# Mutating a minibinder against a Lactococcus DUF4406 protein

The target is a DUF4406 domain-containing protein from Lactococcus.

Target sequence: MIKKWYLSTPMNGKTEKEIQAALQRGIDWVNNRGEEYHNPYNPANAKFVKGKVIDPKPIKMLAEAIKPMDDCTGILIIGDRKSLDLSKGCFIEHEVALEYGKDRVFLE

Starting binder sequence: MSRKEQLRRRVERLAARLRARGLTETDIEYLVALEVLADAFPEDRGPFERIFQRLLELLMEQARERREAERRQ

The predicted pose of the binder on its target:
């Protein structure tokens, strides 16, 4: 079975550059293992104020972002402890992965 | 009353109750999103309700901690 990782990283209060840098760390981690990933990041769902994401609409985020997790074998959660502690989006994605028996890996 | 209108009113009542308990608007949005998601995918209602309860517990503890910190300052 080929592993496929749903990429999860905090967005609220982050710039596009910060989000892409975190996602790239996750992509590199997955590629170094010869595995697959799904990147759910959609900038159309994010609102930027002075270059930083503010509070994306949670219903759209959950509906569009979580559906592809069904096709993944695991979740890769990317970020430092402080950012993750403040991210309700990552919390929800982590809890969905747990409820549906997906592998869970944290990458700082 | 349509199903969409019934859901909207249910969500509004839920949001009002959560706001009265001291949750932030951001906290409420995530809890409301889980309620809406559970309604849209009935076969996944059980898991989403469990996630809702765990998130609610976390958010209520955080709200309690904020109130305690403000009183000590």
């Amino acid at each position: 079975m080929i592993k496929k990782w749903y990429l999860s990283t905090p967005m609220n209060g982050k710039t596009e550059k910060e989000i892409q840098a975190a996602l790239q760390r996750g992509i590199d981690w997955v590629n170094n293992r010869g595995e697959e990933y799904h990147n759910p990041y959609n900038p159309a769902n994010a609102k930027f104020v002075k270059g930083k994401v503010i509070d994306p609409k949670p219903i759209k985020m959950l509906a569009e972002a979580i559906k592809p997790m069904d096709d993944c074998t695991g979740i890769l959660i990317i970020g430092d402890r402080k950012s993750l502690d403040l991210s309700k989006g990552c919390f929800i994605e982590h809890e969905v992965a747990l409820e549906y028996g997906k592998d869970r890996v944290f990458l700082e | 009353m349509s199903r969409k209108e019934q859901l909207r009113r249910r969500v509004e009542r839920l949001a009002a109750r959560l706001r009265a308990r001291g949750l932030t608007e951001t906290d409420i949005e995530y809890l409301v999103a889980l309620e809406v998601l559970a309604d849209a995918f009935p076969e996944d209602r059980g898991p989403f309700e469990r996630i809702f309860q765990r998130l609610l517990e976390l958010l209520m503890e955080q709200a309690r901690e904020r109130r305690e910190a403000e009183r000590r300052q």

All structures and binding outcomes here are computed predictions, not laboratory measurements.

## 1. Y30S

Problem: Tyr30, in binder helix 2, rests against target Lys88 and Ile92. If the starting design acquires Y30S, which way does predicted binding move?

Solution: Downward, most likely. The variant cannot be placed reliably on the target, perhaps because serine is too small to cover the surface beneath the ring. The starting design remains the current lead.

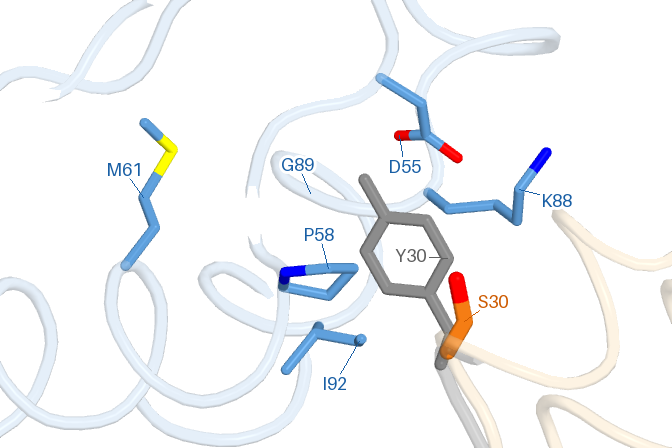
Y30S, with the old side chain gray, the new one orange, and target residues including Pro58, Lys88 and Ile92 blue. Only one of the repeated predictions is pictured each time, with dashes for its possible hydrogen bonds; only those that persist from model to model count as bonds in the text.

## 2. E70A

Problem: Glu70, in binder helix 3, has no lasting contact with the target. Is E70A good or bad for predicted binding?

Solution: Good, and E70A is carried forward. Ala70 makes no lasting contact either, so the interface offers no explanation, though alanine's preference for helices may help.

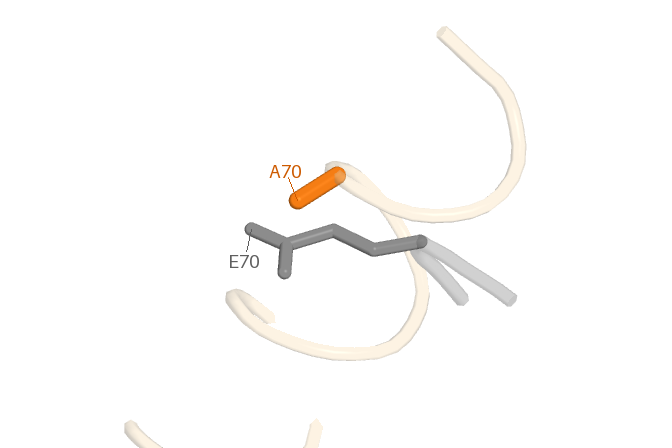
E70A, with no target residue close enough to draw.

## 3. V11I + E29G

Problem: Binder Val11, in helix 1, does not engage the target, while Glu29, in helix 2, leans on target Pro58. Does V11I + E29G gain or lose predicted affinity?

Solution: Neither, and both mutations are dropped. Ile11 stays unengaged, Gly29 grazes target Ile59, and binder Leu37 loses contact with target Leu62. Glu29's packing seems dispensable, unless the mutations offset each other.

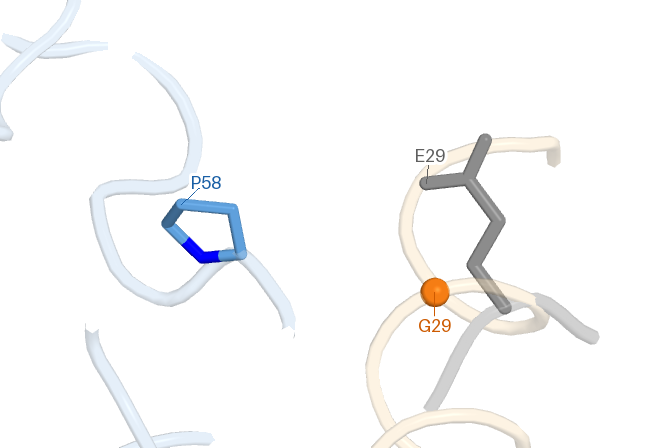
E29G beside target Pro58.

## 4. D27Y

Problem: Asp27, in binder helix 2, forms a salt bridge with target Lys88. Where does D27Y send predicted binding?

Solution: Sharply downward. No dependable bound structure emerges. Tyrosine removes the negative charge and adds bulk, and either change could disrupt the pairing with lysine.

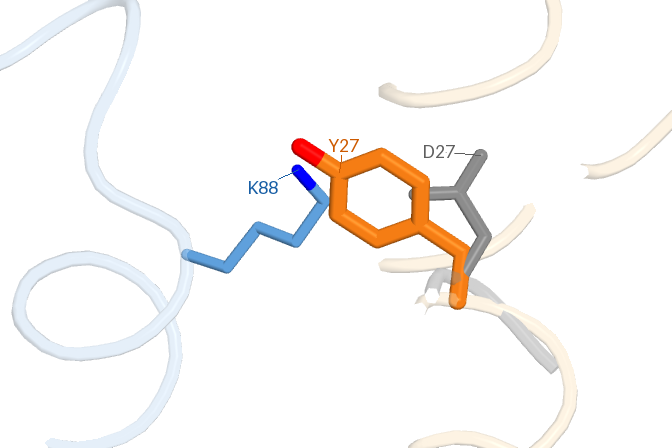
D27Y, laid onto the earlier design's pose, beside target Lys88.

## 5. L55I

Problem: Leu55, in binder helix 3, nestles against target Phe91 and Ile92. Is L55I expected to help or harm binding?

Solution: Harm it greatly, leaving the binder's placement uncertain. Isoleucine is just as large and nonpolar but branches nearer the backbone, so this patch probably depends on leucine's shape.

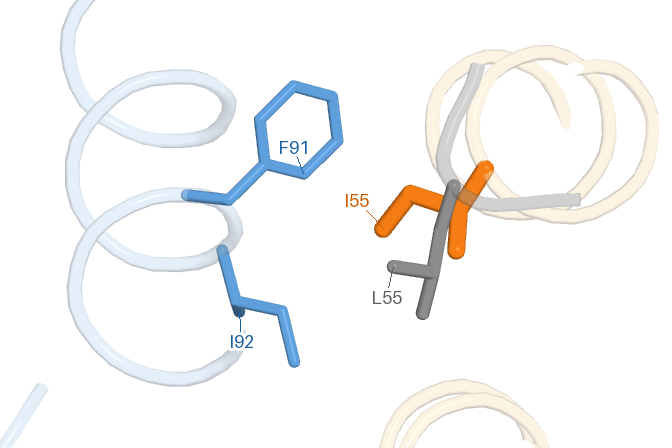
L55I beside target Phe91 and Ile92.

## 6. A33I

Problem: Ala33, in binder helix 2, touches target Ile59. Does A33I raise or lower modelled affinity?

Solution: It lowers it. Ile33 reaches both Ile59 and Leu62 on the target, but binder Leu37 loses its own contact with Leu62. The larger side chain may be crowding out its neighbour.

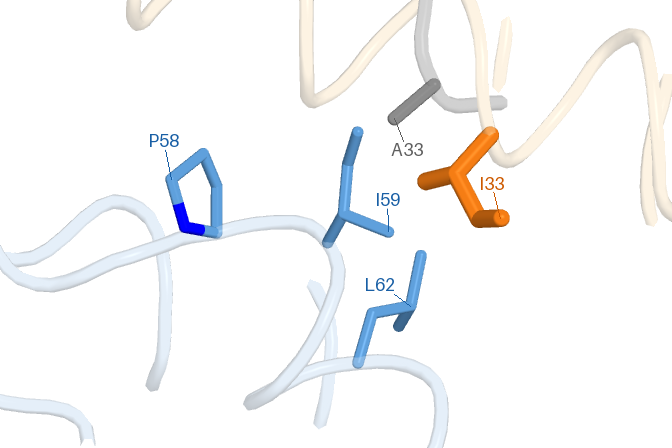
A33I among target Pro58, Ile59 and Leu62.

## 7. R54I

Problem: Arg54, in binder helix 3, lies against target Phe91 and Glu95 and forms salt bridges with Glu95 and Glu99. If the current lead acquires R54I, how does predicted binding shift?

Solution: It falls steeply, and the model settles on no convincing complex. A short, uncharged side chain presumably cannot replace arginine at this acidic patch.

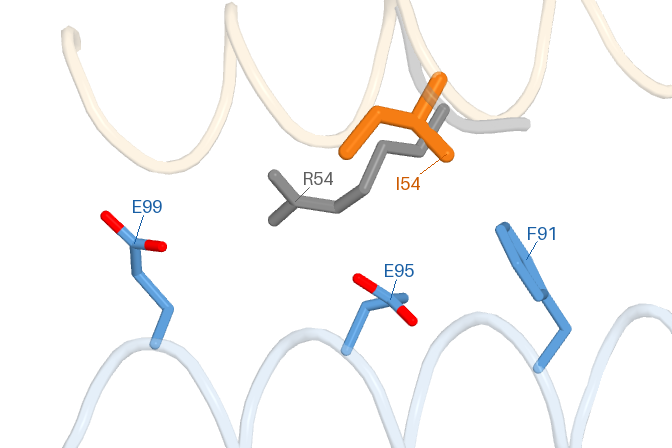
R54I near target Phe91, Glu95 and Glu99.

## 8. D44F

Problem: Asp44, in a binder loop, hydrogen-bonds to target Tyr100. Is D44F good or bad for computed binding?

Solution: Very bad, with no trustworthy arrangement to inspect. Phenylalanine's side chain cannot make that hydrogen bond, and its ring may also fit the loop poorly.

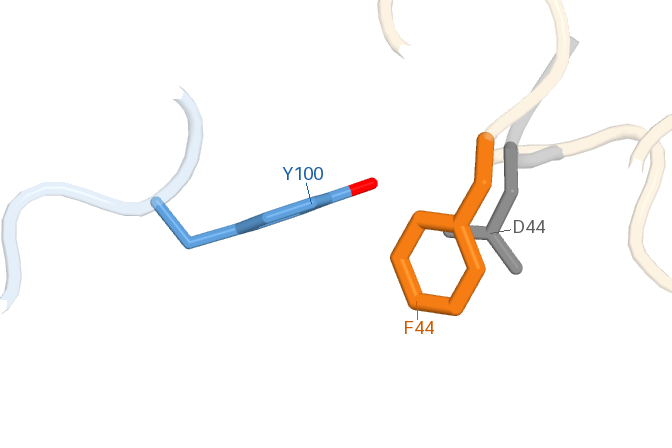
D44F beside target Tyr100.

## 9. L55N

Problem: Binder Leu55 still sits against target Phe91 and Ile92. Does the L55N variant gain or lose predicted affinity?

Solution: It loses a great deal, and its docking is unresolved. Polar asparagine is a poor match for this oily patch. Since isoleucine also fares badly, both shape and hydrophobicity appear to matter.

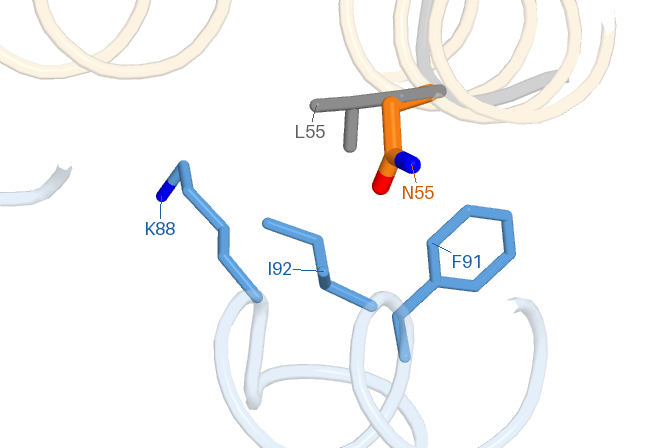
L55N, laid onto the earlier design's pose, near target Lys88, Phe91 and Ile92.

## 10. T26S + F41Y

Problem: Binder Thr26, in helix 2, brushes target Asp55, while the binder's loop residue Phe41 has no regular target partner. Which way does T26S + F41Y move predicted binding?

Solution: Upward, and both mutations join the current lead. Ser26 hydrogen-bonds to target Lys88, and Tyr41 skims target Lys67. Binder Leu34 and Leu37 gain contacts with target Ile92 and Ala63, respectively. Helix 2 may be seated better, though neither mutation can be credited alone.

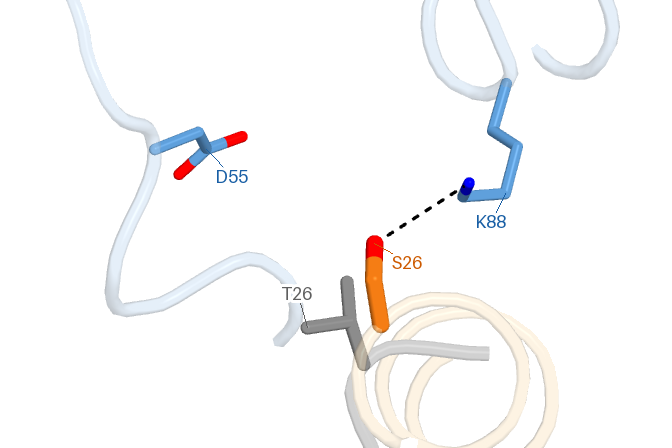
T26S near target Asp55 and Lys88.

## 11. S26E + E29M

Problem: Binder Ser26 now hydrogen-bonds to target Lys88, and binder Glu29 rests on target Pro58. Is S26E + E29M good or bad for modelled binding?

Solution: Bad, even though Glu26 forms a salt bridge with target Lys88 and a hydrogen bond with target Asn12, while Met29 retains the Pro58 contact. These interactions do not explain the decline, and either mutation could be responsible.

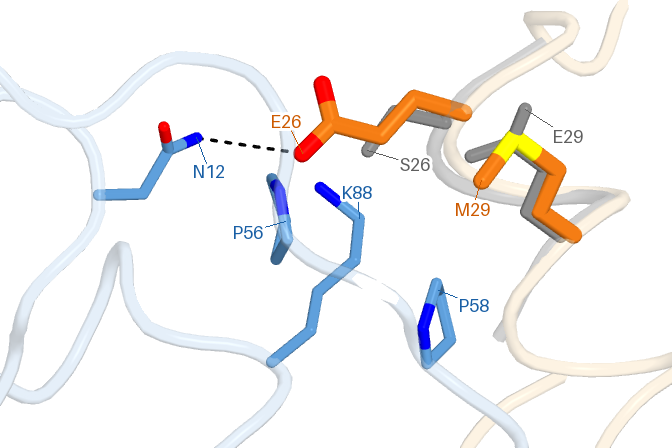
S26E + E29M near target Asn12, Pro56, Pro58 and Lys88.

## 12. S26A + L34I

Problem: Along binder helix 2, Ser26 bonds to target Lys88 and Leu34 meets target Ile92. Does S26A + L34I gain or lose expected affinity?

Solution: It loses affinity in the prediction. Ala26 gives up the hydrogen bond, and Ile34 leaves Ile92 for a glancing contact with target Leu62. Either loss could outweigh the packing that binder Asp44 gains against target Tyr100.

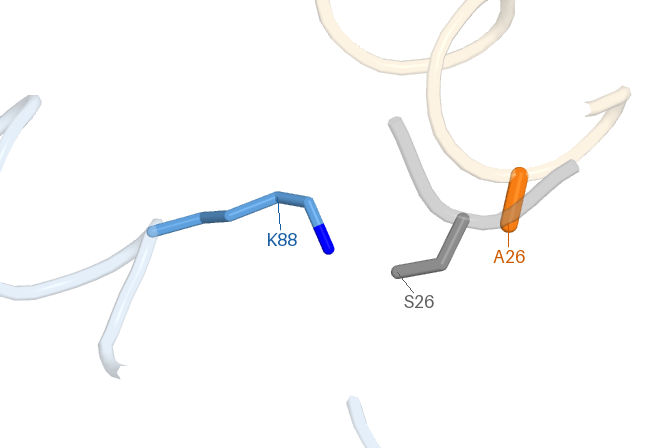
S26A beside target Lys88.

## 13. V32A

Problem: Val32, in binder helix 2, only just reaches target Ile59. Where does predicted binding go with V32A?

Solution: Probably nowhere, so valine stays. Ala32 loses the light contact, which apparently contributes little.

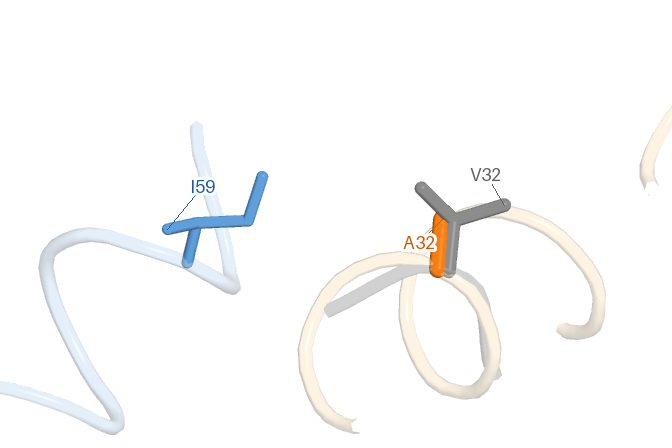
V32A beside target Ile59.

## 14. L14M + R17E

Problem: Neither Leu14 nor Arg17, in binder helix 1, consistently touches the target. Is L14M + R17E good or bad for predicted binding?

Solution: Neither, and the pair is not kept. The new residues also stay off the interface. Binder Val36 and Leu37 lose their respective contacts with target Ile59 and Ala63, at no evident net cost.

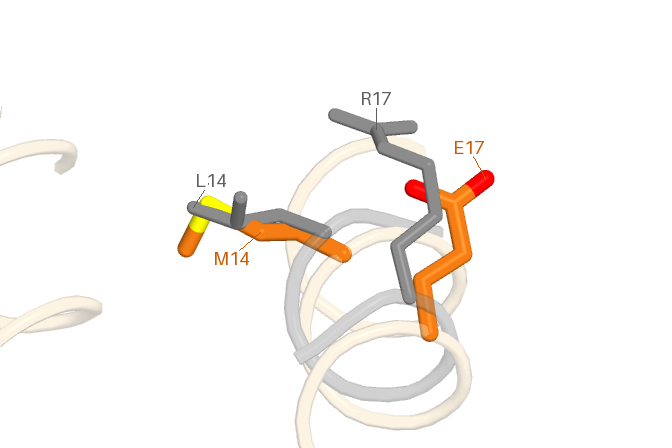
L14M + R17E, with no target residue near enough to show.

## 15. Q6R

Problem: Gln6, also in binder helix 1, lacks a stable target partner. Does Q6R bring a gain or a loss in computed affinity?

Solution: Neither, so the current lead stands. Arg6 finds no partner, which probably explains why the added charge matters so little.

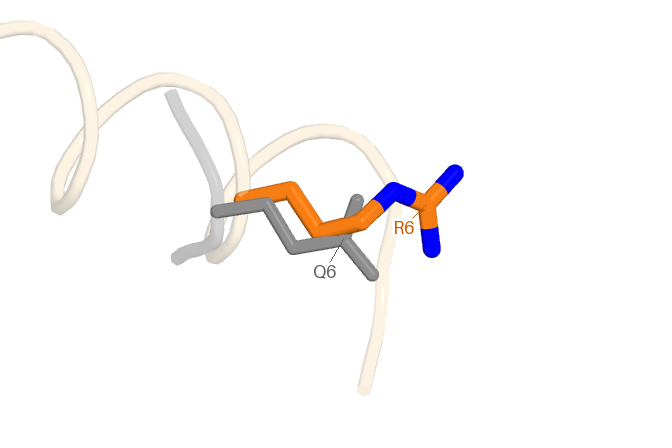
Q6R, with no target residue within drawing range.

## 16. L37G

Problem: Leu37, in binder helix 2, lies against target Ala63. If the current lead acquires L37G, which way does predicted binding move?

Solution: Downward. Gly37 no longer reaches the target, and binder Val36 loses contact with target Ile59. Glycine likely leaves a gap and may loosen the helix.

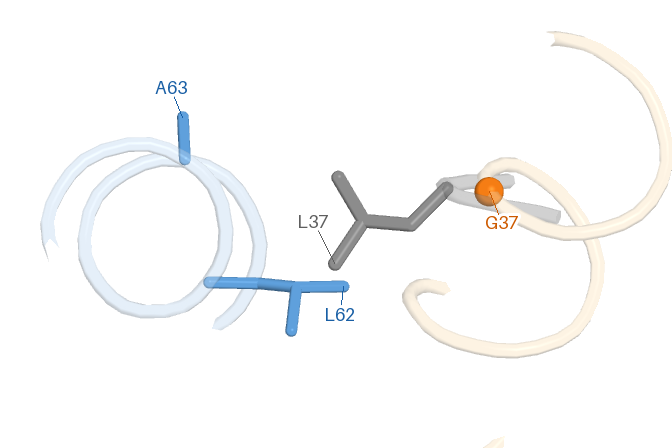
L37G near target Leu62 and Ala63.

## 17. L37I

Problem: Binder Leu37 still contacts target Ala63 in the current lead. Is L37I good or bad for predicted binding?

Solution: Good, and the mutation is kept. Ile37 settles against target Leu62, while binder Phe48 gains contact with target Val96. Isoleucine preserves the nonpolar bulk that glycine lacks, and its branching may fit here better than leucine's.

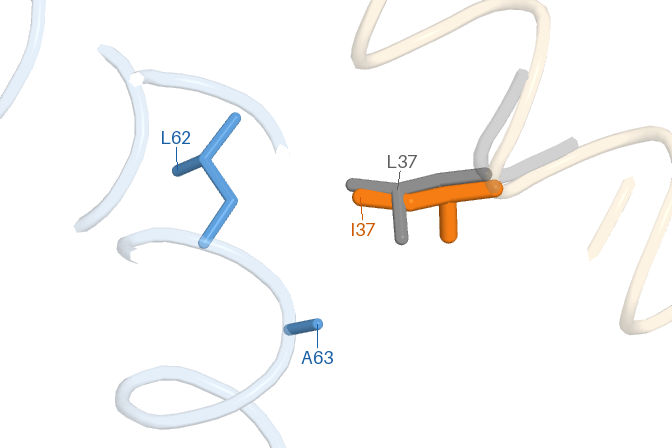
L37I near target Leu62 and Ala63.

## What this target wants from a binder

The best design carries T26S + L37I + F41Y + E70A. It is predicted to bind far better than the start, with a confidently modelled interface.

Final sequence: MSRKEQLRRRVERLAARLRARGLTESDIEYLVALEVIADAYPEDRGPFERIFQRLLELLMEQARERREAARRQ

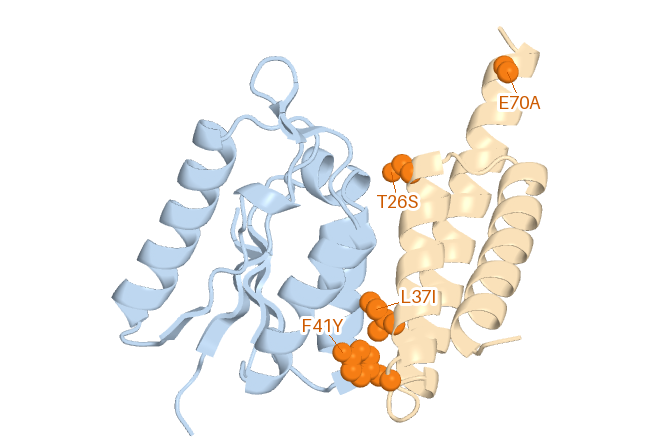
The final complex, with the target pale blue, the binder pale orange, and side chains that differ from the start as orange spheres.

The predictions favor a nonpolar face on binder helices 2 and 3. Tyr30, Leu34 and Leu55 gather around target Ile92, with Leu55 and Leu58 covering target Phe91. Small Ala33 fits against target Pro58 and Ile59, branched Ile37 meets target Leu62, and Phe48 and Ile51 cover target Val96.

Around this face, they favor matched polar partners: acidic Asp27 and possibly Ser26's hydroxyl for target Lys88, basic Arg54 for target Glu95 and Glu99, Arg50 also for Glu99, and hydrogen-bonding Asp44 for target Tyr100.

The predictions argue most strongly against replacing binder Asp27, Asp44 or Arg54 with bulky uncharged residues, or changing the shape or polarity of Leu55. They also discourage shrinking Tyr30, enlarging Ala33 and removing the side chain at position 37.